Improving a minibinder against an IS402-like domain protein

The target was a bacterial insertion element IS402-like domain-containing protein.

Target sequence: MDRPAYPSDISREAFEDIRGMLESARRKTRPRKHDLYDVFCAVLYFLQTGSTWRNLPPGFPPWRTVHEYFTQWNMLYDGDRTLLESVLHKAGREPELVHLHKLLHRR

Starting binder sequence: SEEEEELAEFAEFQEMMVEQLREESGEDVDDLKEQAAEEVREAYEEGEDPYDLKPRFASLFLRLYRARRAQ

Predicted structure:
């Protein structure tokens, strides 16, 4: 089912620049029931809007699924940044990166 | 209750991460787990969203380990 577009969405073209980074954190079995693009867009929506996980709009993948990916993407480090922080930096998503940094580090 | 289930899920997540790191590193990391859990508990008591606790614990726990390893 196609979902509404949101201002927080990354373009599919820009997503391809960072897709490989996000896939590097995938689980061994890779049970892909949801488009990774839509999961990442849900994370962008969460970070841009400050919504709670349970209040992600109903067009995105289930919030528990999005939350699992979000957690996994923050369990890996590239230098001083988590994988997700590095992805946001590479994608030029500075407002979302600032929000994520405060969420993870409190400072 | 919903809060009890959320806390139980979080406790299981913490134990999973600790066990995985202990197996991979061969090190006792319980002090790092206790430090990360305490900081996250303080955030919870200040009103932070319980669902943010997992990624926050994970990020902090691994950051503490990486800092110790770099010494």
């Amino acid at each position: 089912m196609d979902r509404p577009a949101y201002p927080s969405d990354i373009s599919r073209e820009a997503f391809e620049d960072i897709r490989g980074m996000l896939e590097s954190a995938r689980r061994k079995t890779r049970p892909r029931k949801h488009d990774l693009y839509d999961v990442f867009c849900a994370v962008l929506y969460f970070l841009q809007t400050g919504s709670t996980w349970r209040n992600l709009p109903p067009g995105f993948p289930p919030w528990r699924t999005v939350h699992e990916y979000f957690t996994q993407w923050n369990m890996l480090y590239d230098g001083d940044r988590t994988l997700l922080e590095s992805v946001l930096h590479k994608a030029g998503r500075e407002p979302e990166l600032v929000h994520l940094h405060k969420l993870l580090h409190r400072r | 209750s919903e809060e009890e289930e959320e806390l139980a899920e979080f406790a299981e997540f913490q134990e999973m991460m600790v066990e995985q790191l202990r197996e991979e590193s061969g090190e006792d990391v319980d002090d790092l787990k206790e430090q990360a859990a305490e900081e996250v508990r303080e955030a919870y008591e200040e009103g932070e969203d319980p669902y943010d606790l997992k990624p926050r614990f994970a990020s902090l726990f691994l950051r503490l380990y990486r800092a110790r390893r770099a010494q």

All structures and changes in binding were computed predictions, not measurements.

The first variant changed binder Arg56 to Leu, Arg63 to Ser and Arg66 to Val, and was predicted to weaken binding. It removed three positive charges from helix 3. Neither it nor the starting design, which remained the parent sequence, could be placed reliably on the target, so no contacts explained the loss.

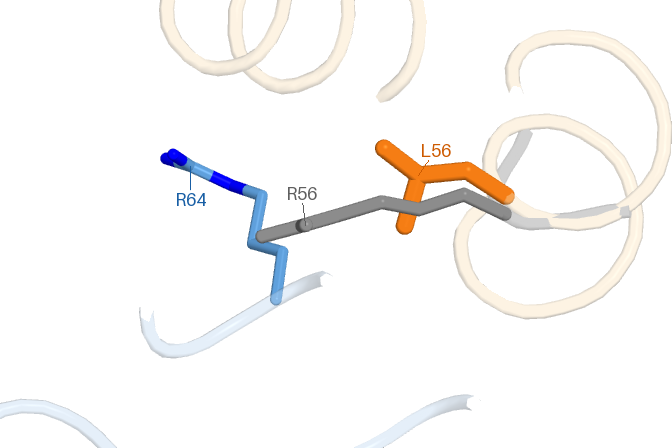
Binder Arg56 to Leu is shown with target Arg64, the old binder overlaid on the new pose, with the old side chain gray, the new one orange and the target residue blue. The close-ups each come from a single predicted structure, whose polar contacts are dashed; only those that persist from model to model count as bonds in the text.

Changing binder Gln20 to Arg, Glu24 to Gln and Ala37 to Glu also reduced predicted binding. These substitutions redistributed charge on helices 1 and 2, but the binding mode stayed uncertain and their effects could not be separated.

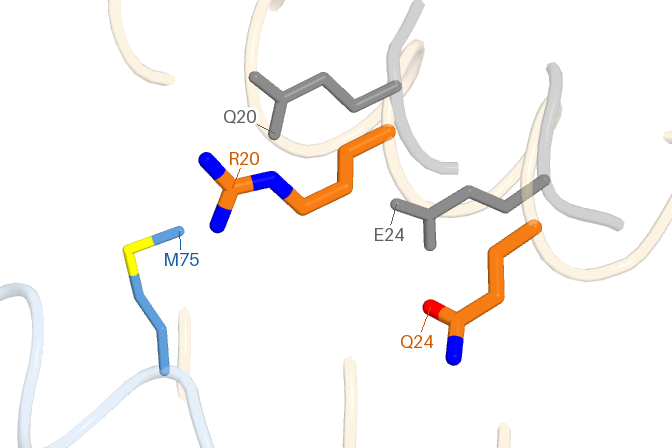
Binder Gln20 to Arg and Glu24 to Gln are shown with target Met75.

Binder Tyr51 to Thr, in helix 3, was predicted to weaken binding. A large aromatic side chain gave way to a short, branched one, with no dependable model to show what was lost.

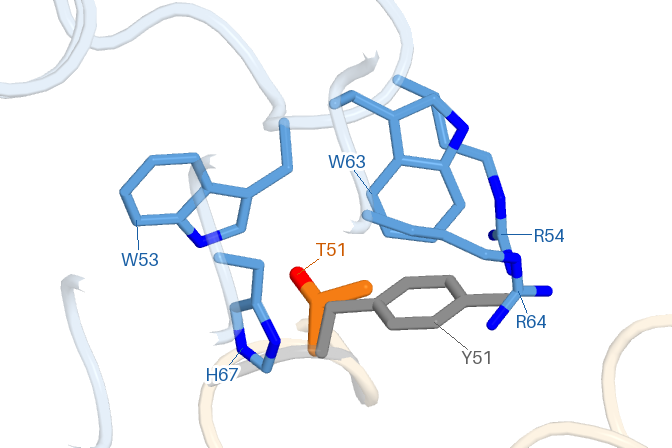
Binder Tyr51 to Thr is shown with target Trp53, Arg54, Trp63, Arg64 and His67.

Predicted binding fell with binder Pro55 to His. This put a larger, polar ring in place of a compact, rigid one in helix 3, and the complex remained poorly defined.

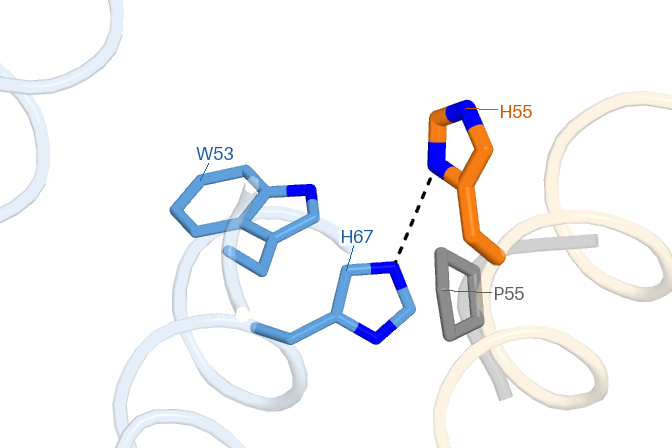
Binder Pro55 to His is shown with target Trp53 and His67, the old binder overlaid on the new pose.

Binder Tyr51 to Asn likewise reduced predicted binding. There were no trustworthy contacts to compare, but together with the threonine result it suggested that a small polar group could not replace tyrosine.

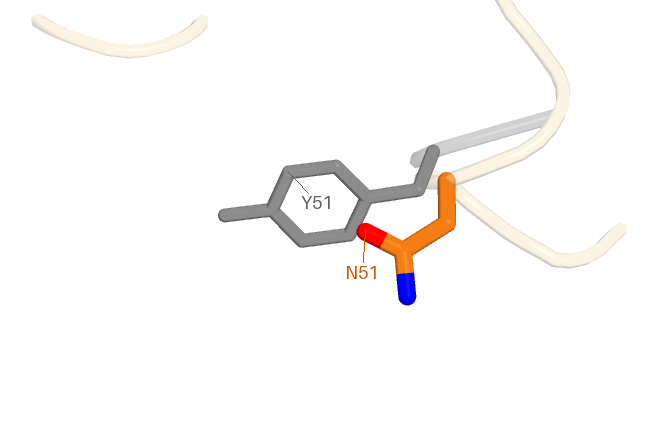
Binder Tyr51 to Asn is shown with the old binder overlaid on the new pose and no target residue near enough to draw.

A variant combining binder Val40 to Leu, Leu62 to Gln and Tyr65 to Arg was predicted to weaken binding. It enlarged a side chain in helix 2 and made helix 3 more polar. Its placement was uncertain, and no single substitution could be blamed.

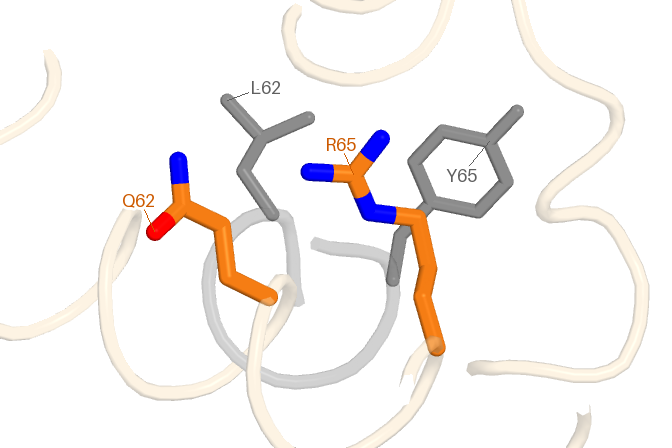
Binder Leu62 to Gln and Tyr65 to Arg are shown with the old binder overlaid on the new pose and no target residue nearby.

With binder Glu9 to Trp, Tyr51 to Val and Asp52 to His, predicted binding was reduced. Two acidic side chains and the tyrosine were lost together, again without an interpretable interface.

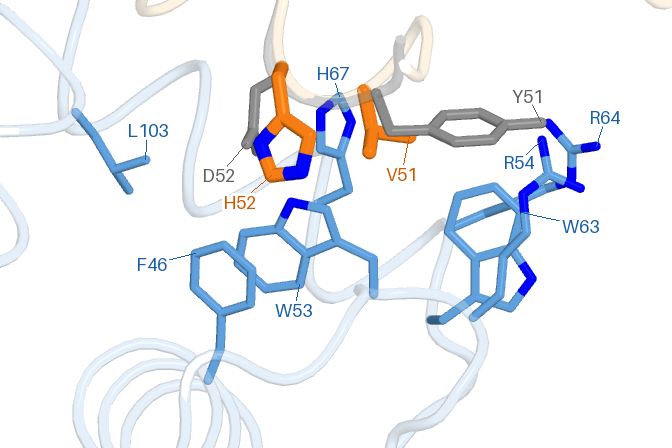
Binder Tyr51 to Val and Asp52 to His are shown with target residues including Trp53, Trp63, Arg64, His67 and Leu103.

Binder Arg66 to His left predicted binding essentially unchanged. A shorter, mostly neutral side chain late in helix 3 did not settle the binder's position, and it was not kept.

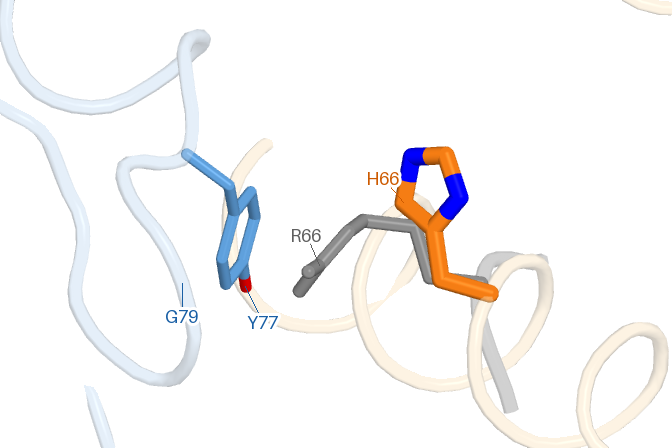
Binder Arg66 to His is shown with target Tyr77 and Gly79.

Binder Phe13 to Ala was predicted to weaken binding. Removing this ring from helix 1 might have cost packing within the binder or against the target, but the models were too uncertain to say.

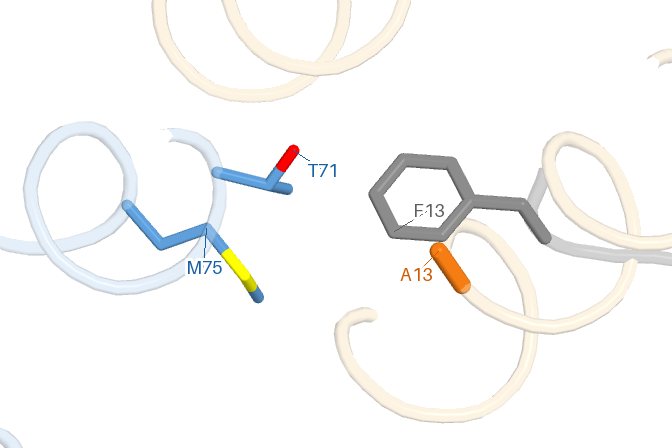
Binder Phe13 to Ala is shown with target Thr71 and Met75.

Binder Ser59 to Ala greatly improved predicted binding, and this variant became the parent sequence. The complex was now well defined, with Ala59 in helix 3 resting against target Leu104 and making a backbone hydrogen bond to target Tyr77. Alanine lacks serine's hydroxyl, which is costly to bury without a partner, and it favors helices more strongly. Either property may have helped seat the helix.

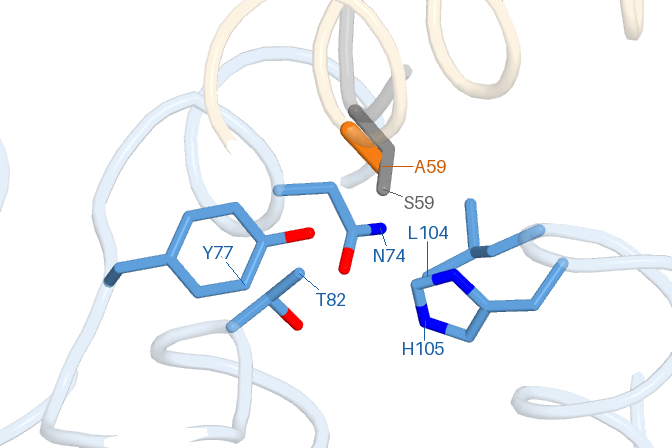
Binder Ser59 to Ala is shown with target Asn74, Tyr77, Thr82, Leu104 and His105.

Predicted binding was about the same after binder Lys54 to Phe, which was not adopted. The lysine in helix 3 had only grazed target His67 and Thr71, whereas phenylalanine lay against His67. Binder Glu6 gained a salt bridge to target Arg54, and binder Tyr51 traded contact with that arginine for target Arg64 and His67. However, binder Pro55 lost its contact with target Thr71, and binder Arg56 its hydrogen bond to the target Leu103 backbone. The gains and losses may have cancelled.

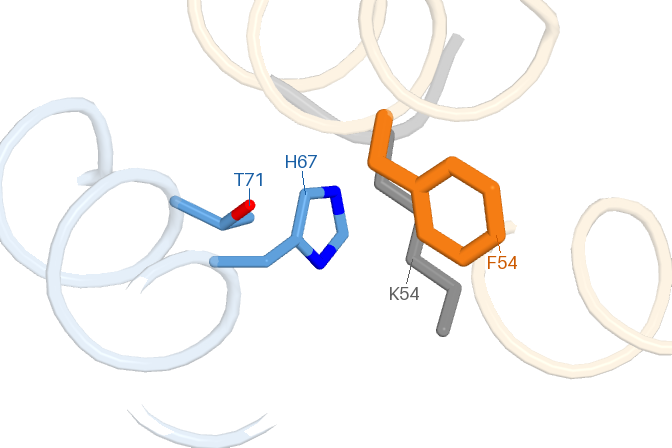
Binder Lys54 to Phe is shown with target His67 and Thr71.

Binder Ala59 to Leu was predicted to weaken binding sharply. Where alanine had met target Tyr77 and Leu104, leucine left no reliable arrangement at all. With serine also disfavored, the likely requirement was a side chain both small and nonpolar, and alanine stayed.

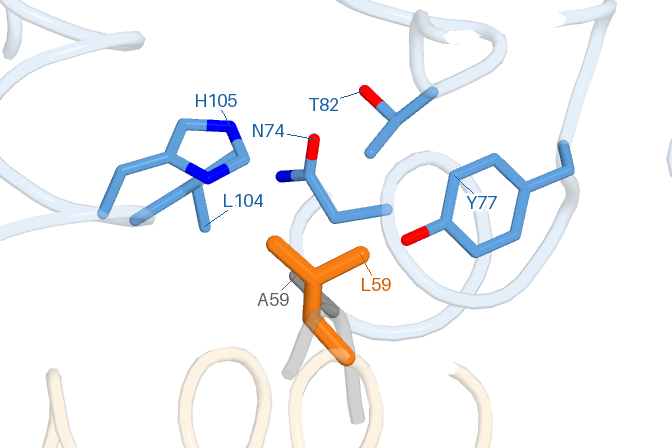
Binder Ala59 to Leu is shown with target Asn74, Tyr77, Thr82, Leu104 and His105.

A large reduction in predicted binding followed binder Met17 to Val, in helix 1. Methionine had nestled against target Met75, which the shorter valine scarcely reached, and binder Ala58 lost touch with Met75 too. New contacts from binder Tyr51 to target Arg64 and His67 did not compensate. Methionine's length and flexibility probably suited this hydrophobic patch, and valine is also less comfortable in a helix.

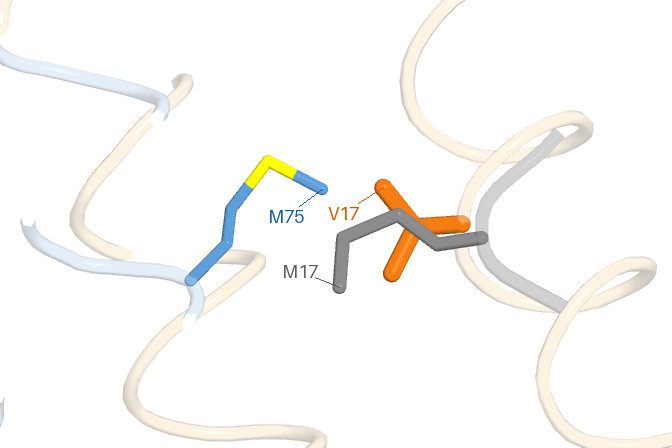
Binder Met17 to Val is shown with target Met75.

Binder Glu48 to Ser was predicted to strengthen binding and entered the parent sequence. The glutamate, in the loop before helix 3, had leaned on target Arg106 and formed a salt bridge with it, while serine made no lasting target contact. The contacts therefore did not explain the gain.

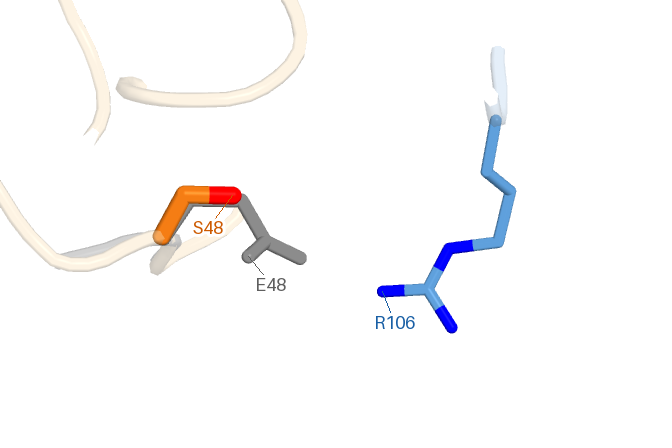
Binder Glu48 to Ser is shown with target Arg106.

Together, binder Ser48 to Glu, Lys54 to Phe and Leu62 to Gln improved predicted binding, and all were carried forward. Glu48 recovered its salt bridge with target Arg106, Phe54 met target His67, and Gln62 lay against target Met75 and Tyr77, as leucine had. Binder Glu6 and Glu45 gained salt bridges to target Arg54 and Arg106, respectively, and binder Ala43 reached target Arg107. Meanwhile, binder Phe13 and Ala58 lost contact with target Met75, and binder Ala59 with target Leu104.

This sequence differed from the earlier, neutral Lys54 to Phe variant only by Gln62, suggesting that glutamine helped in this background. Its own contacts did not show why, and it had also appeared in an unfavorable combination on the starting design.

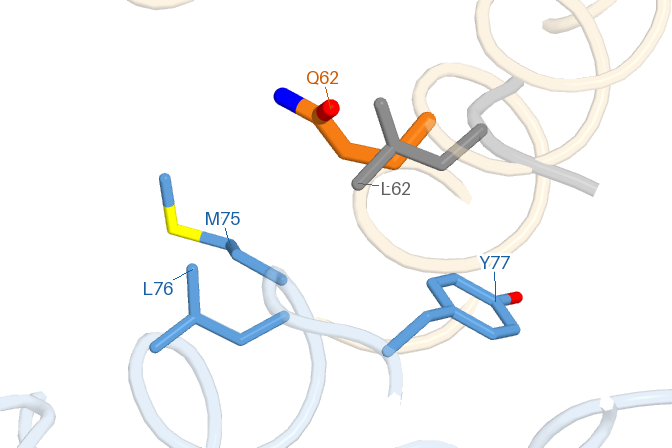
Binder Leu62 to Gln is shown with target Met75, Leu76 and Tyr77.

Binder Tyr51 to Ala greatly reduced predicted binding and was discarded. Tyrosine had touched target Trp53, Trp63 and His67 and hydrogen-bonded to target Arg64. Alanine kept only the Trp53 contact and a backbone hydrogen bond to His67. Binder Ala43, Glu45 and Glu48 also lost interactions with the target's Arg106 and Arg107. A new salt bridge from binder Asp49 to target Arg54 and renewed contact between binder Ala59 and target Leu104 were not enough, suggesting that the ring anchored the wider interface.

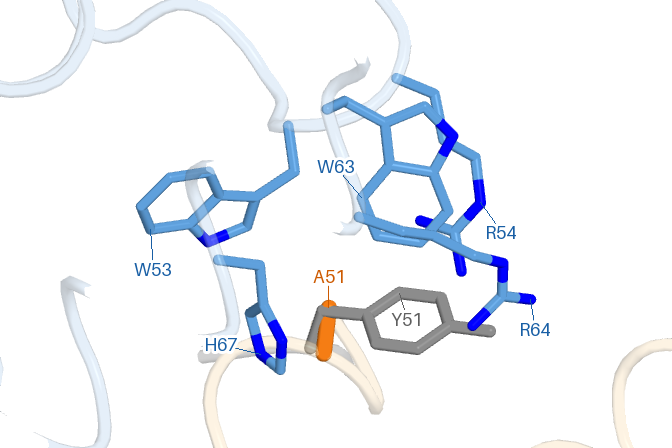
Binder Tyr51 to Ala is shown with target Trp53, Arg54, Trp63, Arg64 and His67.

The best design overall carried Lys54 to Phe, Ser59 to Ala and Leu62 to Gln, with its original Glu48 restored. Its interface was confidently modelled, and its predicted binding was greatly improved over the start.

Final binder sequence: SEEEEELAEFAEFQEMMVEQLREESGEDVDDLKEQAAEEVREAYEEGEDPYDLFPRFAALFQRLYRARRAQ

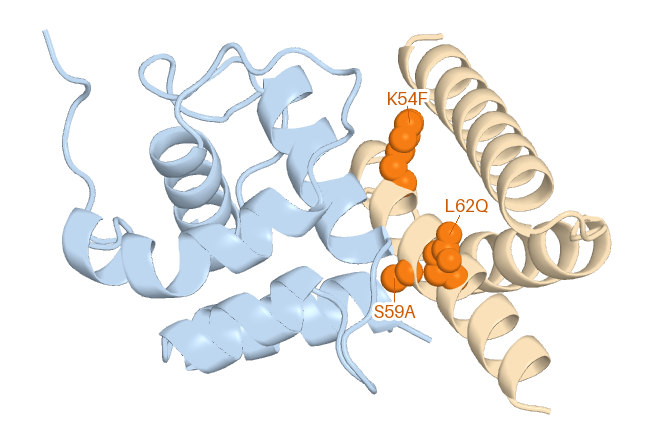
The final complex is shown with the target pale blue, the binder pale orange and the side chains that differ from the start as orange spheres.

For this target, the predictions favored an interface built around binder helix 3, with a large aromatic Tyr51 against target Trp53, Trp63 and His67, and a small, nonpolar Ala59 near target Tyr77. They also favored a long, flexible Met17 reaching target Met75 from helix 1, and Gln62 in the company of Phe54. Around these, acidic binder residues paired with target Arg54, Arg64 and Arg106, although the Glu48 salt bridge appeared dispensable. Binder Arg56, Arg63 and Arg66 supplied hydrogen bonds, and replacing them together was unfavorable. Above all, the predictions argued against shrinking Tyr51, putting a short, branched residue at position 17, or adding bulk or a hydroxyl at position 59.